Client: The target is a YceI family protein from Saprospiraceae, possibly a single domain of it: MIKLVSIVLLFAMALTKANGQGNIFSTQTGTISFISEAPLEIISATSKKMEGVIDATALSFAFAVGIRTFEGFNNGLQQQHFYENYLETDKYPTATYSGKIIEHVDLTKPGTYQVRAKGQLNIHGRSKERILKVELISTGSEIKVSATFLVPLVDHQIEVPRIVNQKIAQEISVAVHGTLTLAVKP

The starting design is a 68-residue minibinder: MTEEEKKEIKKLAKKAIKEQFGEDLDGEEADVKIFSFNDNGTENVLVALIYWPDDGPYVFLFEIKLEV

Folding the sequences together gives this model.
Amino acid sequence: MIKLVSIVLLFAMALTKANGQGNIFSTQTGTISFISEAPLEIISATSKKMEGVIDATALSFAFAVGIRTFEGFNNGLQQQHFYENYLETDKYPTATYSGKIIEHVDLTKPGTYQVRAKGQLNIHGRSKERILKVELISTGSEIKVSATFLVPLVDHQIEVPRIVNQKIAQEISVAVHGTLTLAVKP
Amino acid sequence: MTEEEKKEIKKLAKKAIKEQFGEDLDGEEADVKIFSFNDNGTENVLVALIYWPDDGPYVFLFEIKLEV
């Protein structure tokens, strides 16, 4: 049973009727990598299945990734611990980031834009507001996004047992890369 | 998320758009992307609804809280 509690609406319009131009960009194949640099071990993993939408008119966005799409751990036991014990993916299968671009830029115009995204970062069922520096490179029909930032585990109530705390960093370095293309009618 | 849940969320999204913006999307084809997540014990969805009227595509990007 689904009950509506509240709605936060981010509204955008694309007026591109004459030649099919739009201002809605999306991807299903963005890349997220993380690195945990701890005294006893460096751990990294990558997902190539980040989904995202940018509304270039409203300057709003939403991105999501399934935690179980991260691969490239040192071994399968480490991957299992990451999914089951640290992020509890049965309860919290996704991480999300949604919000607005602070600067008033025209992303439909080709160029390189250094902007700040302001949004809610939800990991492990806990949201924190983050302002992230983002590079956006637009061709007019594509937007390439890249960002690097730190995620403190404590911000998202991710607990690491003491016996492994020298193998897992308390702050995780995250790198995001993606190419968003104009949305087309299915 | 089940197909029944996706259908219900799409219905709620169209209802919310009608109430907030006066746009009646009943019967309109729409591409709906739904990203479910839990926040402090409350289930939420991020919805991107793209629809294709004659005057071009429009998107509604918003959150729905699913529990009381």
């Amino acid at each position: 049973m689904i009950k509506l509690v509240s709605i936060v609406l981010l509204f955008a319009m694309a007026l591109t009727k004459a030649n099919g131009q739009g201002n809605i960009f999306s991807t299903q194949t963005g890349t997220i990598s993380f690195i945990s640099e701890a005294p006893l071990e460096i751990i990294s993993a990558t997902s190539k299945k980040m989904e995202g939408v940018i509304d270039a008119t409203a300057l709003s966005f939403a991105f999501a990734v399934g935690i179980r799409t991260f691969e490239g751990f040192n071994n399968g036991l480490q991957q299992q611990h990451f999914y089951e014990n640290y992020l509890e993916t049965d309860k919290y299968p996704t991480a999300t980031y949604s919000g607005k671009i602070i600067e008033h830029v025209d992303l439909t115009k080709p160029g390189t834009y250094q902007v700040r995204a302001k949004g809610q970062l939800n990991i492990h069922g806990r949201s924190k507001e983050r302002i992230l520096k983002v590079e956006l490179i637009s061709t007019g029909s594509e937007i390439k996004v890249s960002a690097t930032f730190l995620v403190p585990l404590v911000d998202h109530q991710i607990e690491v047992p003491r016996i492994v705390n020298q193998k897992i960093a308390q702050e995780i370095s995250v790198a995001v890369h993606g190419t968003l293309t104009l949305a087309v009618k299915p | 998320m089940t197909e029944e849940e996706k259908k219900e969320i799409k219905k709620l999204a169209k209802k919310a758009i009608k109430e907030q913006f006066g746009e009646d999307l009943d019967g309109e084809e729409a591409d709906v992307k739904i990203f479910s997540f839990n926040d402090n014990g409350t289930e939420n969805v991020l919805v991107a609804l793209i629809y294709w009227p004659d005057d071009g595509p429009y998107v509604f990007l918003f959150e729905i809280k699913l529990e009381v």

Consultant: Every structure and outcome here is computed rather than measured, with each effect drawn from comparing modelled interfaces.

Client: What does Ala30Thr do in the binder's first strand?

Consultant: Predicted binding is about the same. Neither alanine nor threonine keeps a steady contact with the target, so the added hydroxyl has no partner there. The starting design remains the baseline.

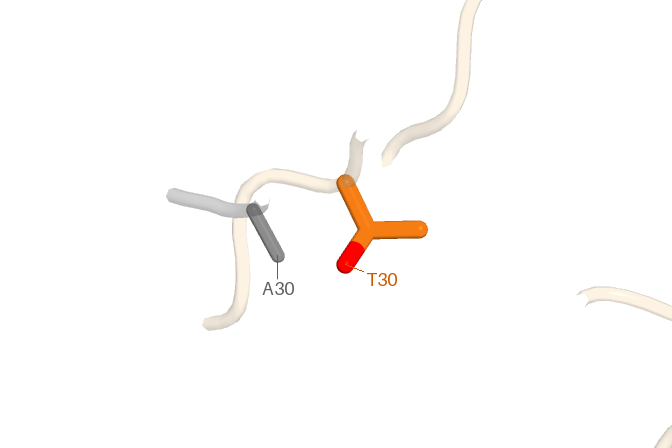
Close-up of Ala30Thr, old side chain gray and new one orange; target residues, blue in these views, are too distant to appear. In every panel, a dashed line is a polar contact in that particular model; some don't hold up in repeat predictions, and the text doesn't count them.

Client: And Leu61Ile, in the third strand?

Consultant: That is predicted to bind better, and it becomes the baseline. Leucine lies against target Ser60, Phe61 and Ala62; isoleucine trades Ala62 for Val53, while binder Trp52 loses target Ala183. Isoleucine branches close to the backbone and favors strands, which may help it fit this largely nonpolar patch.

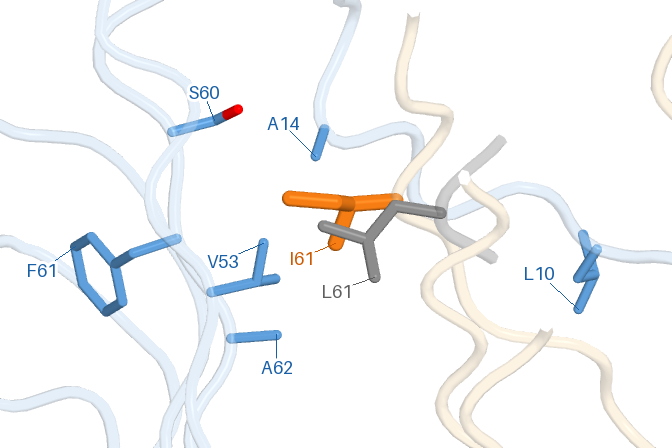
Leu61Ile with target Val53, Ser60, Phe61 and Ala62.

Client: What about Glu4Met+Tyr58Leu?

Consultant: The pair is less likely to bind, by the model, so it is dropped. Position 4, in the helix, has no steady target contact either way. In the third strand, tyrosine covers target Lys17 and Ala18, whereas leucine reaches only Lys17, though binder Trp52 regains target Ala183. Losing the broad ring may be the cost, but the changes are not separated.

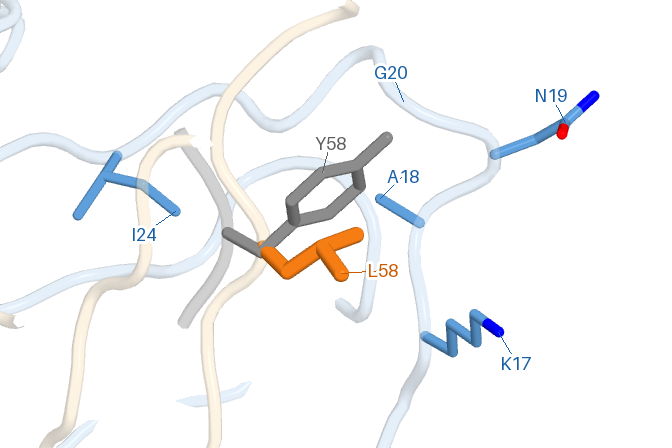
Tyr58Leu with target Lys17 and Ala18.

Client: How does Asn40Asp fare, in the loop after the first strand?

Consultant: It is predicted to bind worse and is not kept. The backbone hydrogen bond to target Gly125 disappears, and aspartate merely grazes target Tyr92. Binder Phe37 also leaves target Thr96 and Asn122, and binder Phe35 shifts its contacts. The loss may reflect this altered pose more than the charge itself.

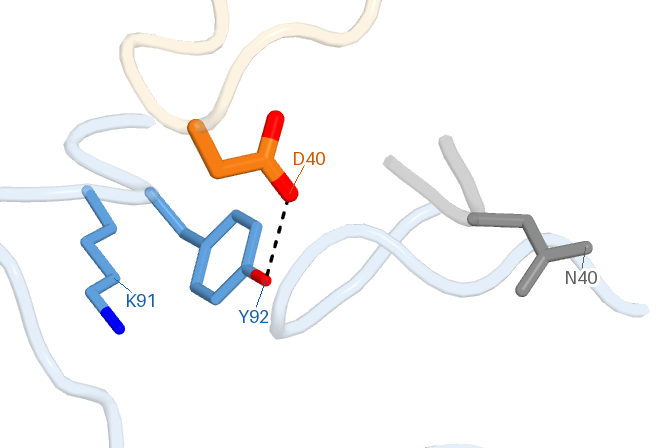
Asn40Asp with target Lys91 and Tyr92, the old binder laid onto the new pose.

Client: What happens with Phe35Trp, in the first strand?

Consultant: The model makes this more likely to bind, and it joins the baseline. Tryptophan rests against target Glu51 and Ala64, as phenylalanine does, and binder Ala48 gains contact with target Val53. The larger ring plausibly fills the space more fully, and its NH offers a hydrogen bond donor near the glutamate.

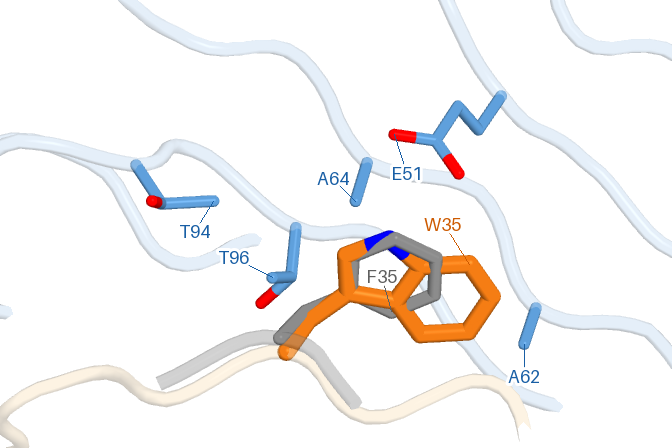
Phe35Trp with target Glu51, Ala62 and Ala64.

Client: And Asn40Asp on this baseline?

Consultant: Predicted binding hardly moves, so the baseline stands. This time the backbone bond to target Gly125 survives, and aspartate forms a salt bridge with target Arg126. Exposed charge pairs often add little because water competes for both partners, which could apply here.

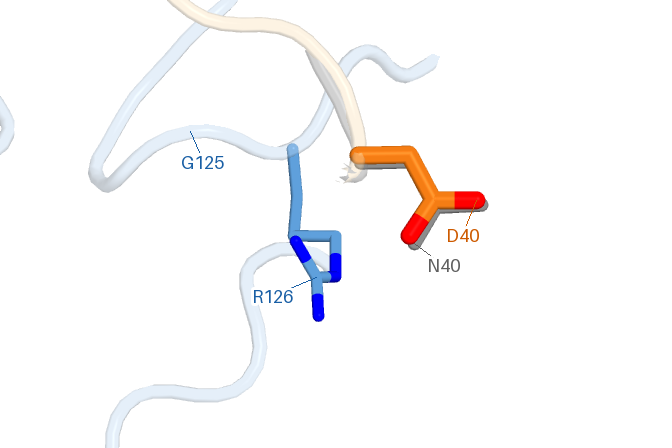
Asn40Asp with target Gly125 and Arg126.

Client: What does Ile9Val do in the helix?

Consultant: It is about as likely to bind, by the model, and is not adopted. Neither side chain steadily touches the target, so trimming a methyl group removes no lasting contact.

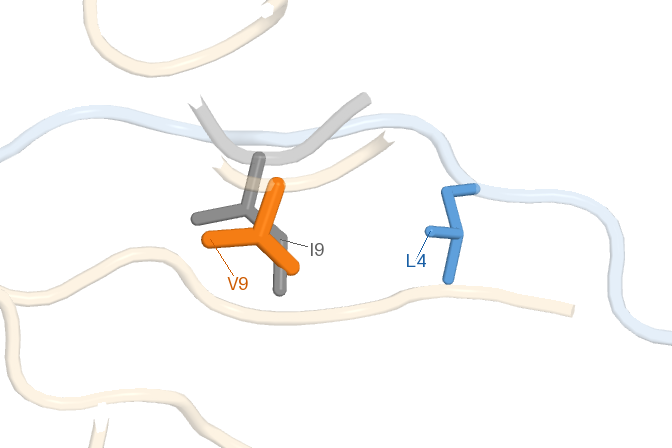
Ile9Val with target Leu4.

Client: How about Asp39Ile+Pro57Ala?

Consultant: That is predicted to bind far worse and is discarded. Asp39, in the first strand, hydrogen bonds to target Ser127, including its backbone; isoleucine's side chain cannot. The loop residue Pro57 sits against target Gln21 and Ile24, while alanine makes only glancing contacts. Binder Asn38 also loses its backbone bond to target Asn122, and binder Ala48 leaves target Val53. Either change could contribute.

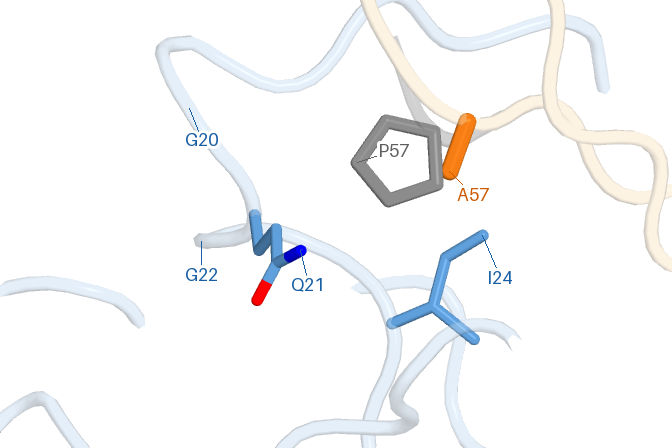
Pro57Ala with target Gly20, Gln21, Gly22 and Ile24.

Client: And Val59Glu, in the third strand?

Consultant: Binding is predicted to be worse, so valine stays. It nestles against target Ile24 and Asp55. Glutamate keeps both and reaches target Val53, which binder Ala48 loses, but it brings a negative charge close to Asp55. Repulsion, along with placing a charge among nonpolar side chains, probably outweighs the extra reach.

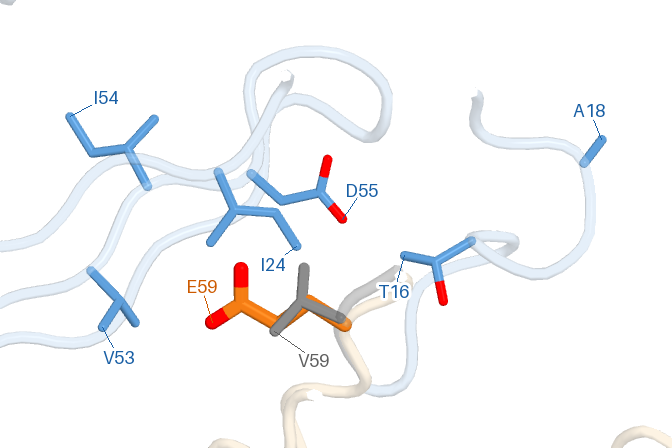
Val59Glu with target Ile24, Val53 and Asp55.

Client: What does Asp39Ile do alone?

Consultant: It is less likely to bind, by the model, and is left out. The hydrogen bonds to target Ser127 vanish again, and new contacts from binder Asn38 and Ile61 apparently do not compensate. This spot seems to need a hydrogen bond acceptor. The drop is smaller than with Pro57Ala included, suggesting that the proline matters too.

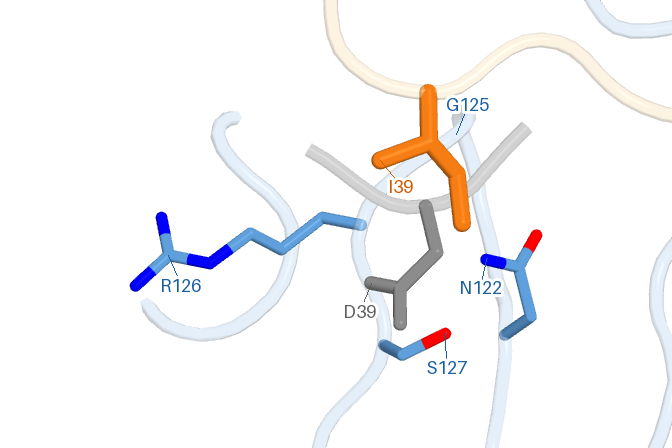
Asp39Ile with target Asn122, Gly125, Arg126 and Ser127.

Client: What about Glu67Ala, near the binder's C-terminus?

Consultant: The prediction is essentially unchanged, and the baseline holds. Neither residue has a steady target partner, so this charge appears dispensable.

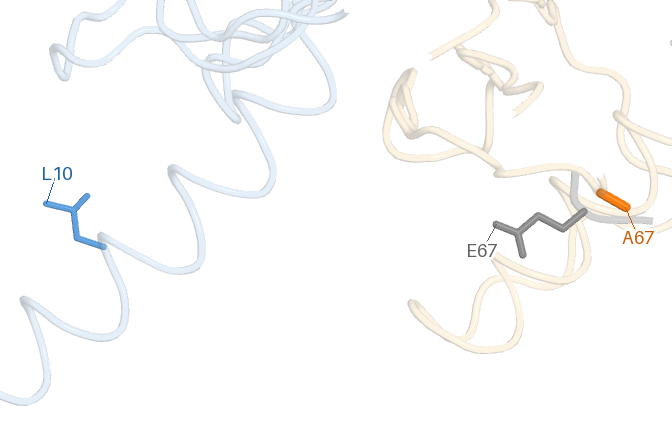
Glu67Ala with target Leu10.

Client: And Ser36Tyr, in the first strand?

Consultant: It is predicted to bind about equally well and is not carried forward. Serine skims target Thr94, and tyrosine only brushes that residue and target Ile2. The ring seems to find no surface to settle against.

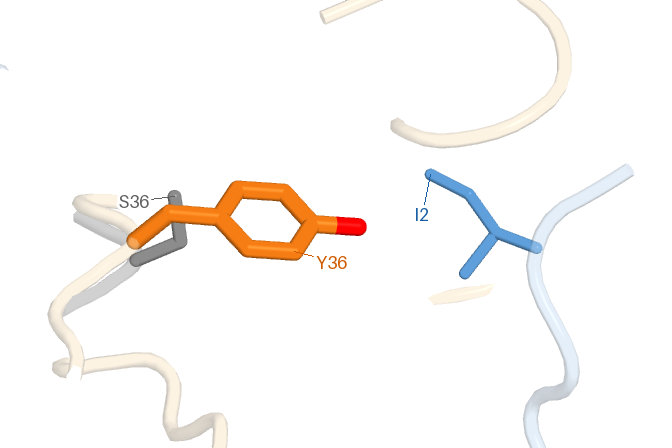
Ser36Tyr with target Ile2.

Client: How does Val32Ala+Ser36Pro fare, both in that strand?

Consultant: Together they are predicted to bind better, and both enter the baseline. Position 32 has no steady target contact before or after, and proline skims target Thr94 as serine does. Binder Glu29 gains contact with target Lys185. Proline might stiffen the strand, but the local contacts do not explain the gain, and neither change can be credited alone.

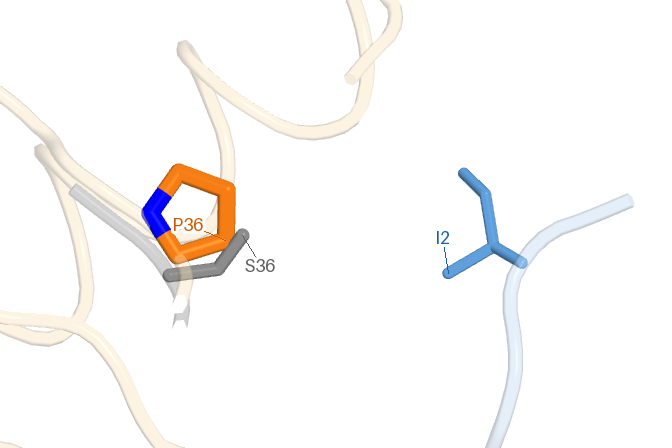
Ser36Pro with target Ile2.

Client: What does Ile61Phe do?

Consultant: The model rates it about as likely to bind, so isoleucine stays. In this baseline, isoleucine contacts target Met13, Ser60 and Phe61; the ring adds target Val53 and Ala62. Binder Pro36 gains a backbone bond to target Thr94, but binder Asp39 loses its bond to the backbone of target Ser127. The patch appears to accept more bulk without rewarding it.

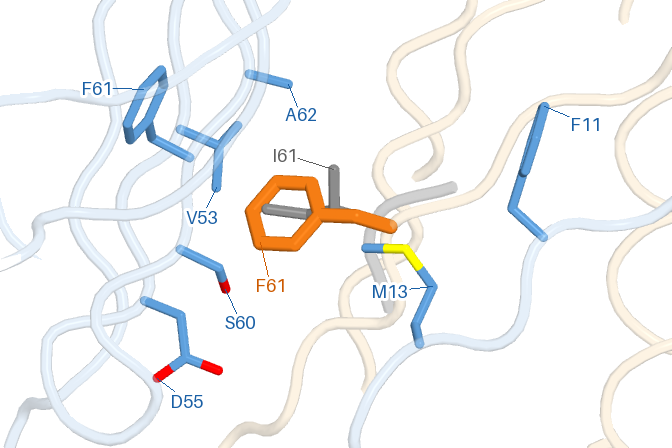
Ile61Phe with target Met13, Val53, Ser60, Phe61 and Ala62.

Client: And Glu29Pro+Lys33Phe?

Consultant: This pair is predicted to bind worse and is set aside. In the loop before the first strand, proline gives up glutamate's contact with target Lys185. Within the strand, lysine only grazes target Gln28 and Glu51, while phenylalanine settles against target Ser26 and Val53. Other contacts shift too, including binder Leu12 leaving target Ile7, so the cause is uncertain.

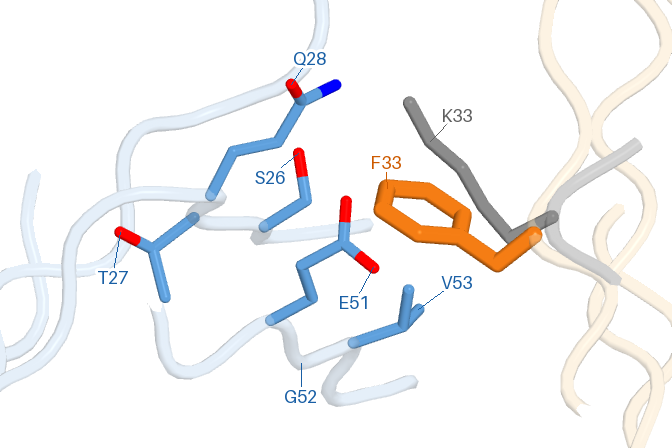
Lys33Phe with target Ser26, Gln28, Glu51 and Val53.

Client: What about Lys33Phe+Gly56Glu?

Consultant: Predicted binding stays level, and neither change is kept. Phenylalanine now lies against target Ser26, Gln28, Glu51 and Val53, while loop position 56 remains in faint contact with target Gln21. The added packing brings no net gain. Since the ring is tolerated here, Glu29Pro is the likelier cause of the previous step's loss, though it is not tested alone.

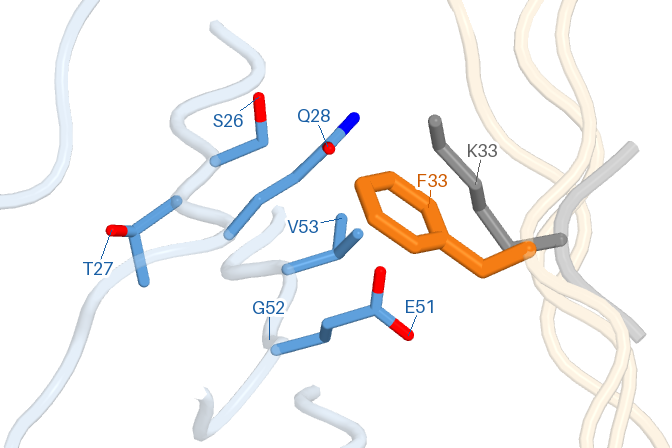
Lys33Phe, from the pairing with Gly56Glu, with target Ser26, Gln28, Glu51 and Val53.

Client: How does Asn44Arg do, in the second strand?

Consultant: It makes no real difference to predicted binding, so the baseline is unchanged. Asparagine brushes target Leu10, and arginine finds no steady partner for its charge.

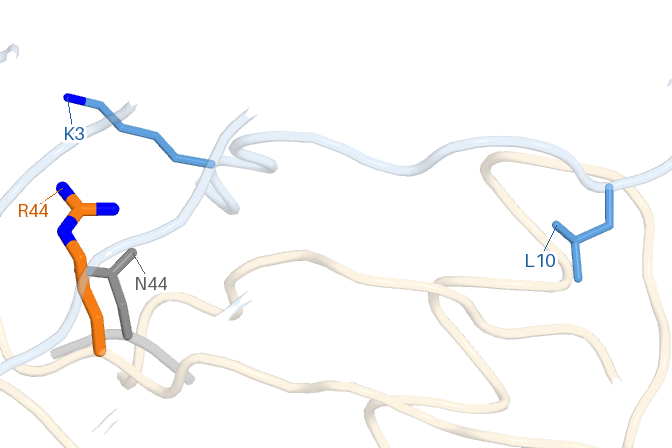
Asn44Arg with target Lys3 and Leu10.

Client: And Asn40Asp+Pro57Ala?

Consultant: The combination is less likely to bind, by the model, and is dropped. Position 40 keeps its backbone bond to target Gly125, and position 57 still meets target Ile24, though binder Leu12 loses target Ile7. These contacts explain little. Losing proline's rigidity may matter, but Asn40Asp alone has also been unfavorable in one step.

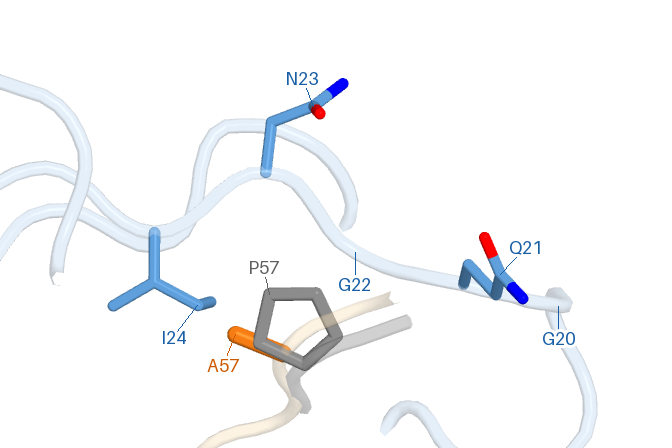
Pro57Ala with target Gln21, Gly22, Asn23 and Ile24.

Client: Which design is best overall?

Consultant: The one carrying Val32Ala+Phe35Trp+Ser36Pro+Leu61Ile, which is predicted to bind far better than the start, with a confidently modelled interface.

Its sequence is: MTEEEKKEIKKLAKKAIKEQFGEDLDGEEADAKIWPFNDNGTENVLVALIYWPDDGPYVFIFEIKLEV

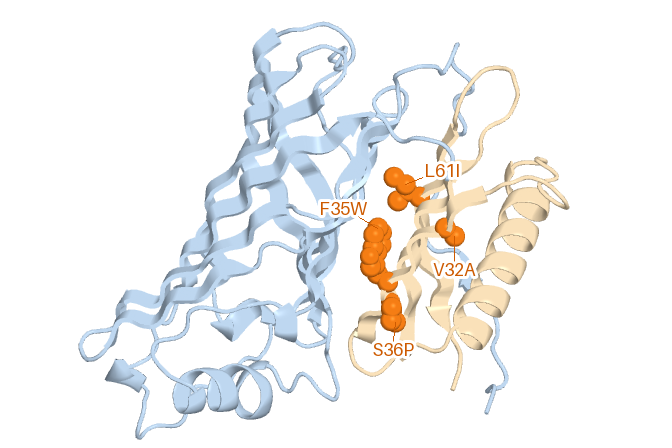
The whole final complex, target pale blue and binder pale orange, with side chains that differ from the start as orange spheres.

Client: What does this target want from a binder?

Consultant: The predictions favor nonpolar side chains against its strands, with hydrogen bonds alongside. At binder position 35 they prefer tryptophan, which covers target Ala64 and, in the final model, hydrogen bonds to target Glu51. At binder position 61, near target Met13, Ser60 and Phe61, isoleucine beats leucine, and phenylalanine does about as well. Binder Val59 and Pro57 suit target Ile24, and Asp39 supplies an acceptor for target Ser127. Ala32 and Pro36 are favored as a pair.

The modelled interface also rests on binder Phe37, Leu46 and Trp52, on backbone bonds from Asn38 and Asn40, and on the third strand running along the target's N-terminal segment, though most of these contacts go untested.

The predictions argue against a negative charge at binder position 59 beside target Asp55, a nonpolar replacement for Asp39 and, less certainly, giving up Glu29, Pro57 or Tyr58. Aspartate at 40 is neutral at best, and extra contacts alone do not ensure better predicted binding.